Ranking minibinder variants against Mycobacterium tuberculosis MT2917

Target, UPF0039 protein MT2917: MTEALRRVWAKDLDARALYELLKLRVEVFVVEQACPYPELDGRDLLAETRHFWLETPDGEVTCTLRLMEEHAGGEKVFRIGRLCTKRDARGQGHSNRLLCAALAEVGDYPCRIDAQAYLTAMYAQHGFVRDGDEFLDDGIPHVPMLRPGSGQVERP

Starting minibinder, 85 residues: SEEEIEEREEQEALEELVETLAKYGLWGLNAKALRIDLKDLKYRLGEDISVKEFARRILEILKDPEAREEFMEAFQEFIEDVKHH

Predicted starting complex, target first:
């Protein structure tokens, strides 16, 4: 049986669900990676933030993704981040399932992600293209990527 | 020290594997990223060997073209579940 996919506005997210999403993120990004940094960055409860996750019938969160809105010059641009899968649930396509669901909500708007460099080909299959120089985040190579909006032409 | 020697040897094995994976089409890793991915793969496979020895076994697999093709496809599919922000 596949996990159930959940999508909730930050403002509608109850405390137990929020706790379980953050527990998974801290487990993956801080504990597993041995990277002590303030993972809770103040953006999880912004009015325009959405949280997507997969959960087992017992309510265990196995994969989560955060979808945010940014406004550059009055233009709405989505940002995907905090995508992670519980160690025991990896290798089953969970990240791709959440990514597809988030992009369906992004629709015709542009979307940004800071992708691990070795995953750029996977994100390219979803329409993302490189949008800046490679950089290190906690010593891991990342590339800023942009999925252009439908009908947007940013070149002549 | 023995710990320093082991750390150096592990780093060297990881760097060789990074170069080899890039040669066969998997770009964008460095030793740190690869260490994380190998620890995860070791856990899933139940392997109780060091990261250094696991990297060396993979290097041997990559020497055979048929085994290499199968490994690259499976490894790429495995790592597509994101483990980093």
């Amino acid at each position: 049986m596949t996990e159930a996919l959940r999508r909730v506005w930050a403002k509608d997210l109850d405390a137990r669900a929020l706790y379980e999403l953050l527990k998974l993120r801290v487990e993956v990004f801080v504990v597993e990676q041995a990277c002590p940094y303030p993972e809770l960055d103040g953006r999880d409860l912004l009015a325009e933030t959405r949280h997507f996750w997969l959960e087992t019938p017992d309510g265990e969160v196995t994969c989560t993704l955060r979808l945010m809105e940014e406004h550059a010059g009055g233009e709405k641009v989505f940002r995907i981040g905090r995508l992670c899968t519980k160690r025991d649930a990896r290798g089953q396509g969970h990240s791709n399932r959440l990514l597809c669901a988030a992009l369906a909500e992004v629709g015709d708007y542009p979307c940004r992600i800071d992708a691990q460099a070795y995953l750029t080909a996977m994100y390219a299959q979803h329409g993302f293209v490189r949008d800046g120089d490679e950089f290190l985040d906690d010593g891991i190579p990342h590339v800023p990527m942009l999925r252009p909006g439908s009908g947007q032409v940013e070149r002549p | 020290s023995e710990e320093e020697i082991e750390e150096r040897e592990e780093q060297e094995a990881l760097e060789e594997l990074v170069e080899t994976l890039a040669k066969y089409g998997l770009w964008g890793l460095n030793a740190k990223a690869l260490r994380i991915d190998l620890k995860d793969l070791k856990y899933r496979l139940g392997e109780d060997i060091s990261v250094k020895e696991f990297a060396r076994r993979i290097l041997e697999i990559l020497k055979d073209p048929e085994a290499r093709e199968e490994f690259m496809e499976a490894f790429q599919e495995f790592i597509e579940d994101v483990k980093h922000h």

The site includes a hydrophobic patch at target Y118 and M122, a target loop running from D138 to P141, and the target stretch from R87 to S95, rich in charges and glycines. The binder meets it with helices 2 and 4, the loop before helix 2, and its C-terminal tail.

All structures and outcomes here come from computation, not experiment. Each trial mutates the template, meaning the best design so far. Residues belong to the binder unless marked as the target's.

Trial 1. Problem: What does V82F/K83L, in the tail, do to the starting design? Solution: It ranks lower. In the template, the V82 backbone hydrogen-bonds to target S95, and K83 rests against target R90. The variant cannot be placed reliably on the target, so its contacts offer no explanation.

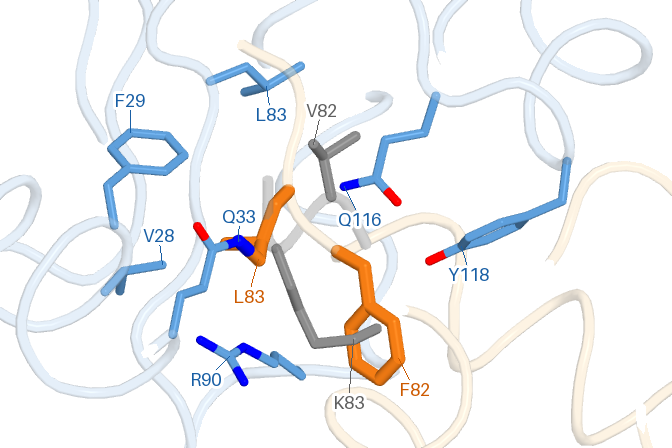
V82F/K83L near target F29, R90 and Y118, with old side chains gray, new ones orange and target residues blue. In every panel, a dashed line is a polar contact in that particular model; a bond that most other predictions lack is treated as absent in the text.

Trial 2. Problem: How does D37I/K83G, in helix 2 and the tail, fare? Solution: It is predicted to bind far more tightly and becomes the template. D37's hydrogen bond to target Y118 gives way to isoleucine packing, which plausibly suits the aromatic ring better than a charge does. G83 gives up lysine's contact with target R90 and only grazes the surface, perhaps freeing the tail to bend. Either mutation could supply the gain.

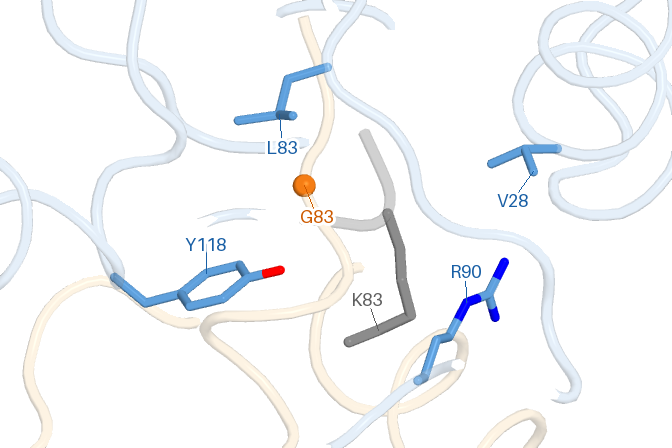
K83G with target V28, L83, R90 and Y118.

Trial 3. Problem: What follows from R44D/H84Y, in helix 2 and the tail? Solution: The pair is predicted to be harmless, and the template stays. D44 loses arginine's hydrogen bond to the backbone of target R90. Y84 trades histidine's bond to target Q33 for one to target R90 and lies against target V28 and F29. Gains and losses may cancel, or both may be small.

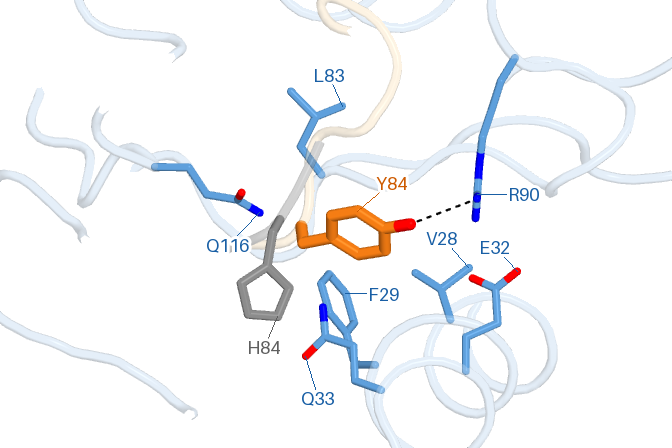
H84Y among target V28, F29, Q33 and R90.

Trial 4. Problem: How does helix 2 respond to A33P? Solution: The mutation is predicted to weaken binding. Alanine touches target I140, while proline also reaches target Y118 and P141. Proline lacks the amide hydrogen used in helical bonding and restricts the backbone, a cost that may outweigh the added contact.

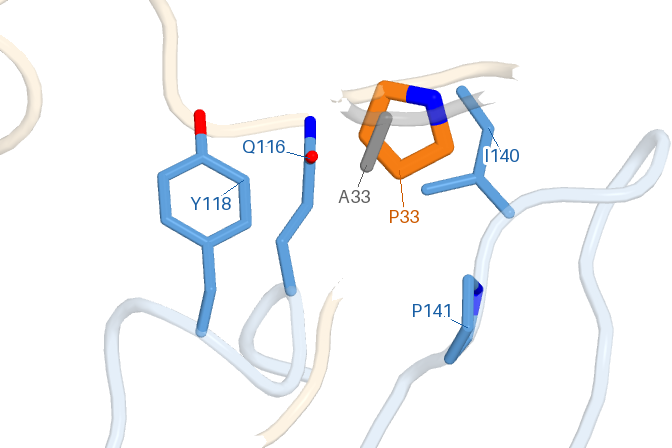
A33P beside target Y118, I140 and P141.

Trial 5. Problem: Where does D81M/H85F, in helix 4 and the tail, rank? Solution: About level with the template, which is kept. Methionine forfeits D81's hydrogen bonds to the backbone of target G91, Q92, H94 and S95. Residue 85 leaves target F29 to nestle among target I80, L83, I113 and Y123, pairing its backbone with target R82 and L83. That burial may offset the lost polar network.

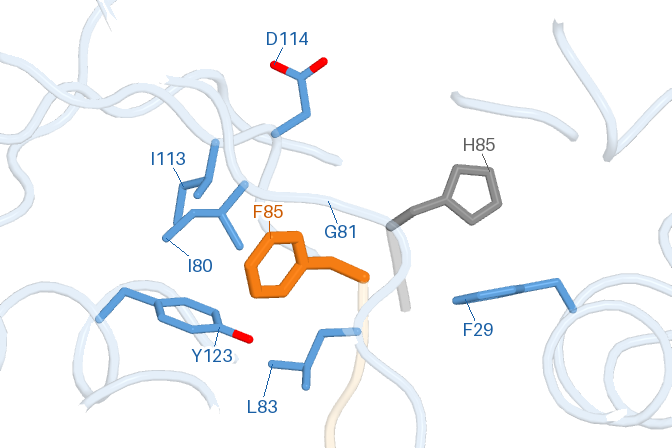
H85F with target F29, I80, L83, I113 and Y123.

Trial 6. Problem: What is the effect of W27T, in the loop before helix 2? Solution: Predicted binding is essentially unchanged, and the template stands. Both side chains merely brush target A117 and Y118, so the large ring appears to contribute little.

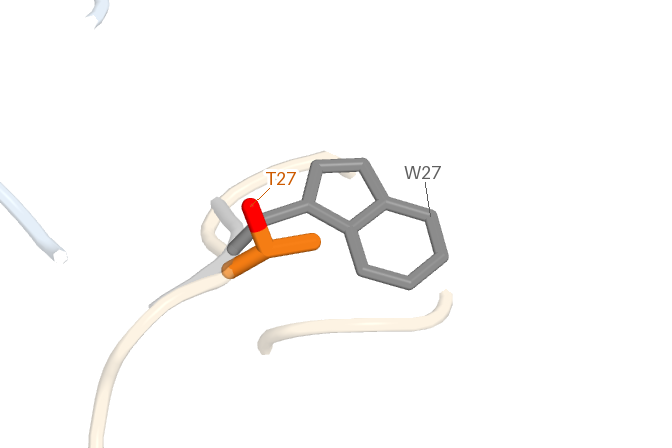
W27T, with no target residue close enough to draw.

Trial 7. Problem: What does G83L do in the tail? Solution: It is predicted to be harmful. Where glycine scarcely meets the target, leucine contacts target Q33 and makes a backbone hydrogen bond to target Y118. Since the rank falls despite these additions, glycine's small size or flexibility probably matters.

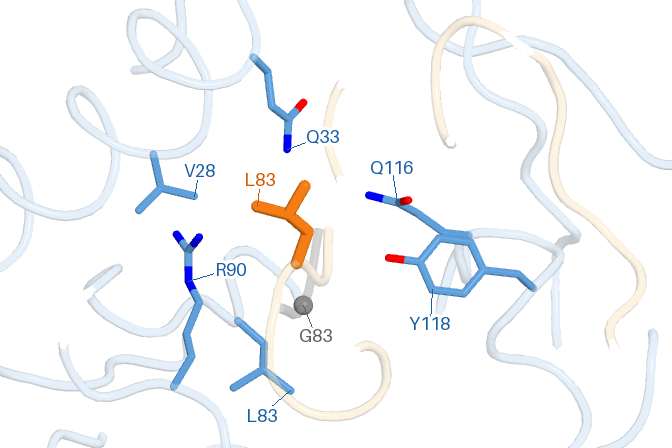
G83L near target Q33, R90 and Y118.

Trial 8. Problem: How does K32T/H84Q, in helix 2 and the tail, compare? Solution: This variant is predicted to bind more weakly. Threonine still touches target G139 but loses lysine's salt bridge and hydrogen bond with target D138. Residue 84 moves from target Q33 and Q116 toward target L119, M122 and Y123. The whole binder also shifts, and D40 loses its salt bridges to target R87 and R90, so the cause is hard to assign.

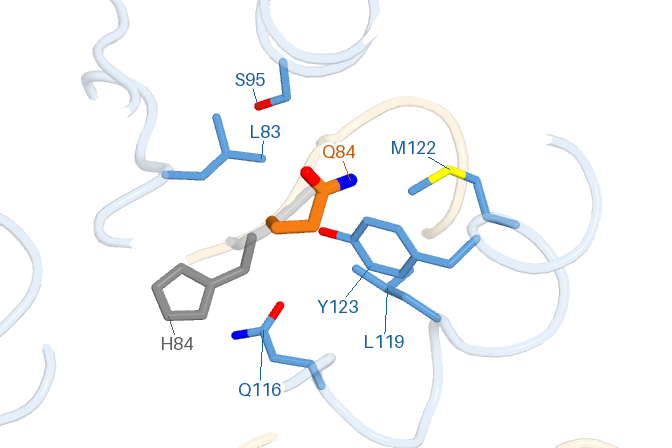
H84Q near target L119, M122 and Y123, with the old binder laid onto the new pose.

Trial 9. Problem: What happens with H85D, at the tail's tip? Solution: It is predicted to strengthen binding and is carried forward. Histidine leans on target F29, whereas aspartate pairs its backbone with target R82 and L83 and hydrogen-bonds to target Y123 and the backbone of target Q116. A compact hydrogen-bond acceptor seems to suit these donors. Neighboring H84 also gains contacts with target V28 and R90.

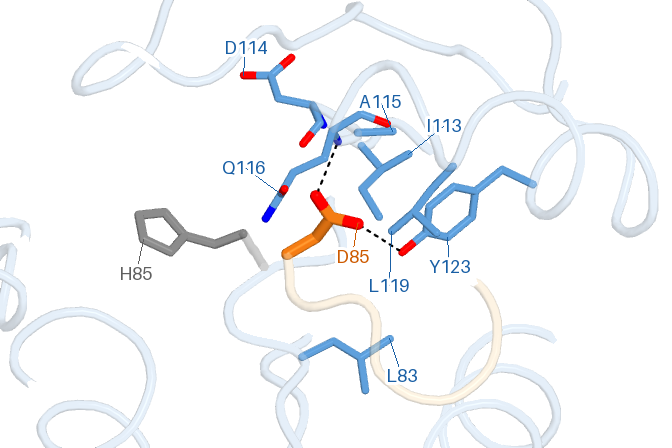
H85D among target L83, A115, Q116 and Y123.

Trial 10. Problem: Where does K32Q/E80T, in helices 2 and 4, place? Solution: It ranks slightly lower. Q32 preserves lysine's hydrogen bond to the backbone of target D138, and T80 touches target M122 as glutamate does. The contacts do not explain the dip, though removing a positive charge near target D138 may contribute.

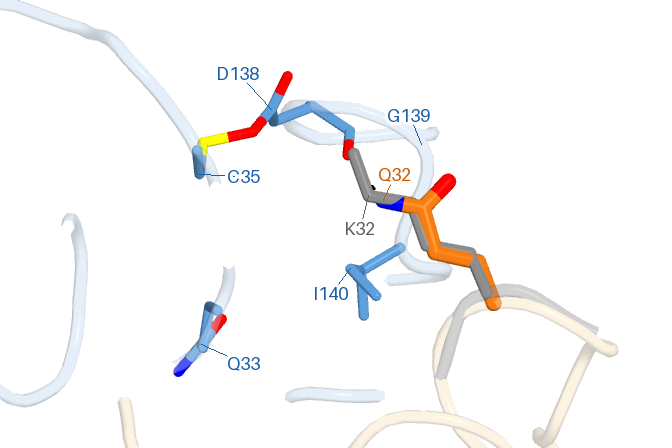
K32Q beside target D138, G139 and I140.

Trial 11. Problem: What comes of G28L/Y43W, before and within helix 2? Solution: The pair is predicted to be very harmful. Leucine presses against target A117, which glycine only skims. Tryptophan stays beside target R87 and D88 but lacks tyrosine's hydrogen bond to the latter. Crowding in the binder loop, the missing hydroxyl, or both could be responsible.

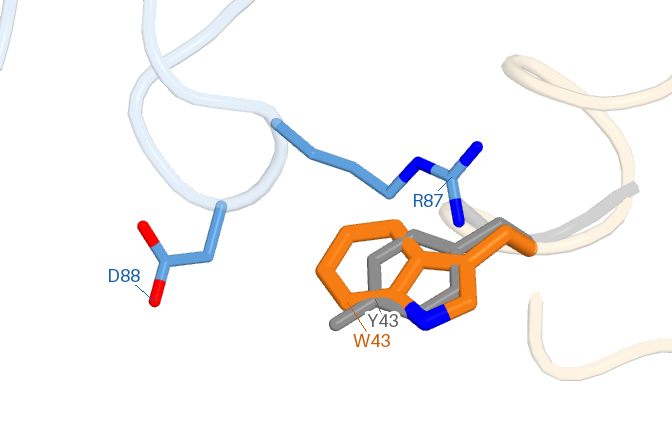
Y43W with target R87 and D88.

Trial 12. Problem: How does the tail fare with H84T/D85H? Solution: Weaker binding is predicted. Residue 85 abandons its bonds to target Q116 and Y123 for contacts with target F29, Y37 and D137. T84 pairs with the backbone of target R82 and L83 but loses histidine's packing against target V28 and F29. The result agrees with trial 9, although threonine may share the cost.

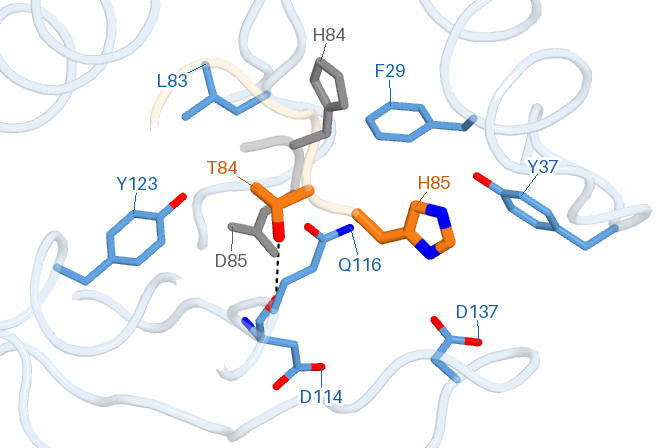
H84T/D85H with target F29, Y37, L83, Y123 and D137.

Trial 13. Problem: What does the charge reversal R44E do in helix 2? Solution: It is predicted to be harmless, leaving the template in place. Arginine here only grazes target R90 and G91, and glutamate finds no lasting partner, suggesting a peripheral position where charge matters little.

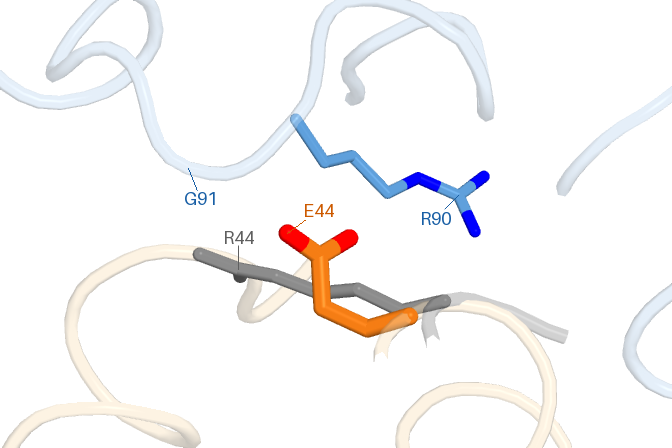
R44E near target R90 and G91.

Trial 14. Problem: How does I36A/D85I, in helix 2 and the tail, rank? Solution: Lower than the template. Alanine loses I36's contacts with target Q33 and I140. I85 keeps the backbone pairing but exchanges aspartate's other hydrogen bonds for nonpolar contact with target I80, L83 and I113. Either loss could account for the drop.

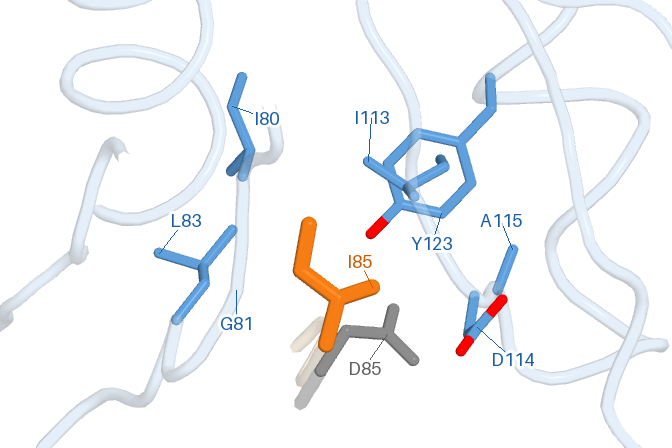
D85I among target I80, L83, I113 and Y123.

Trial 15. Problem: What results from V82Y, at the start of the tail? Solution: It is predicted to weaken binding. Tyrosine retains valine's contact with target R90 and adds a hydrogen bond to it, but Y43 loses its bond to target D88, and D81 its packing against target G91. The bulkier ring may unsettle the surrounding interface.

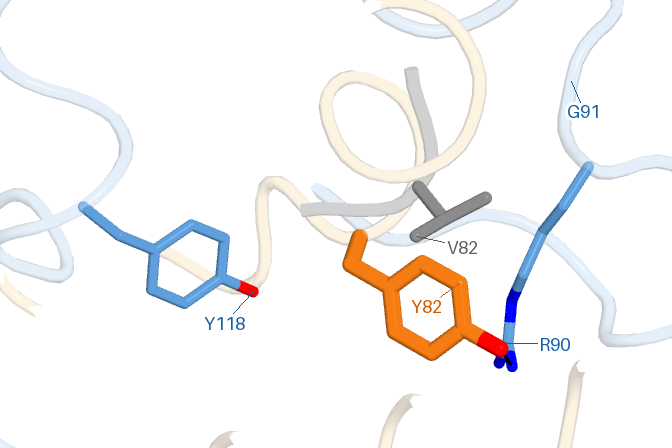
V82Y beside target R90, G91 and Y118.

Trial 16. Problem: What does I36F/Y43F do along helix 2? Solution: The variant is predicted to bind more weakly. F36 keeps contact with target Q33 but swaps hydrophobic target I140 for charged target E32. F43 still meets target R87, yet has no hydroxyl to offer target D88. Both changes are plausible costs, and the trial does not separate them.

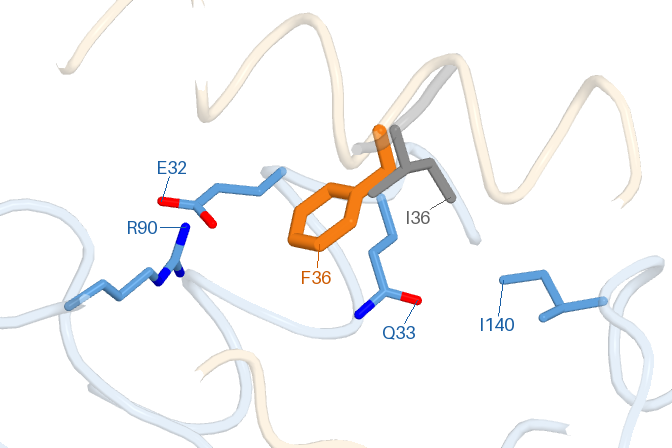
I36F with target E32, Q33 and I140.

Trial 17. Problem: How does R44K/H84Q, in helix 2 and the tail, compare? Solution: It ranks about the same and is not adopted. Lysine turns a glancing contact into a hydrogen bond with the backbone of target R90. Residue 84 leaves target V28 and F29 and bonds to target L83 and Y123. This tolerance hints that K32T is the costlier mutation in trial 8, though the templates differ.

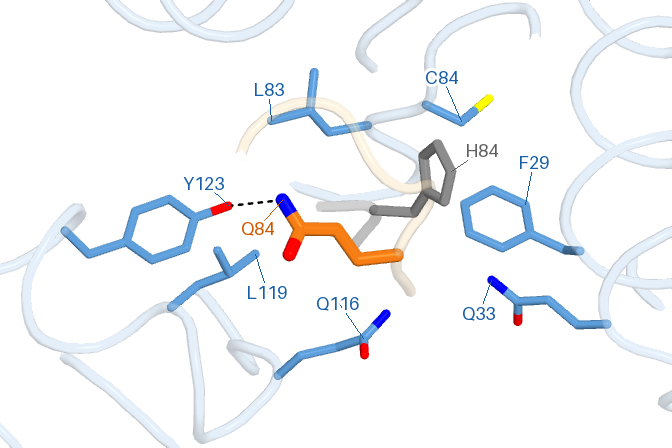
H84Q among target F29, L83, Q116 and Y123.

Trial 18. Problem: What does the loop mutation W27T do on the template carrying D85? Solution: It is predicted to be slightly helpful and joins the template. Threonine, like tryptophan, hardly reaches target A117 and Y118, while V82 and H84 lose contacts with target R90. These contacts do not explain the gain, and the level result in trial 6 suggests a marginal effect.

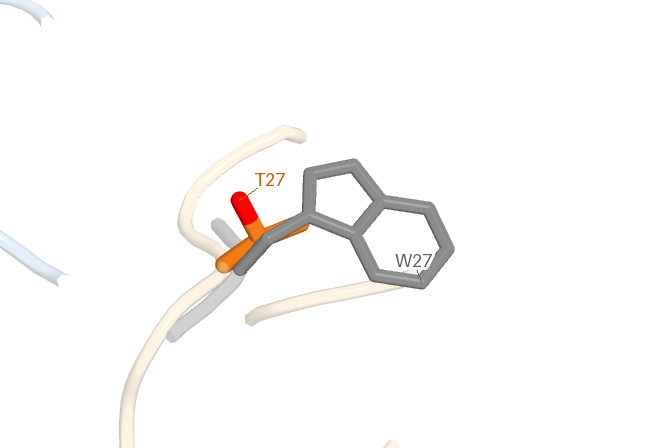
W27T, with no target residue within drawing range.

The best design is that of trial 18, which carries W27T/D37I/K83G/H85D and ranks far higher than the start, with a confidently predicted interface.

Final sequence: SEEEIEEREEQEALEELVETLAKYGLTGLNAKALRIILKDLKYRLGEDISVKEFARRILEILKDPEAREEFMEAFQEFIEDVGHD

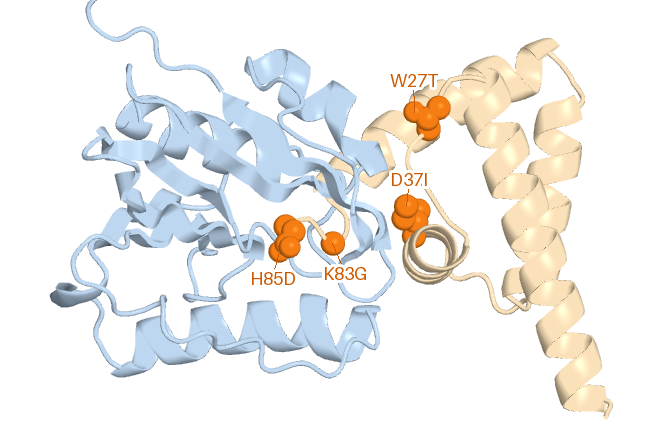
The final complex, with the target pale blue, the binder pale orange and side chains that differ from the start as orange spheres.

Against this target, the predictions favor nonpolar side chains around target Y118, supplied by L29, I37 and I79, with polar anchors nearby. N30 hydrogen-bonds to the backbone of target G139, K32 pairs with target D138, and D40 with target R87 and R90. Y43 offers its hydroxyl to target D88, and D81 bonds to target G91, Q92 and S95. Isoleucine appears to suit position 36, although the evidence at 32, 36, 37 and 43 comes from paired mutations.

In the tail, the predictions favor glycine at 83 and aspartate at 85, though the latter's contacts are not among the steady ones in the final model. Positions 27 and 44 are tolerant. They disfavor proline at 33, aromatic bulk at 82, leucine at 83 and especially the combination G28L/Y43W, even where these add contact with the target.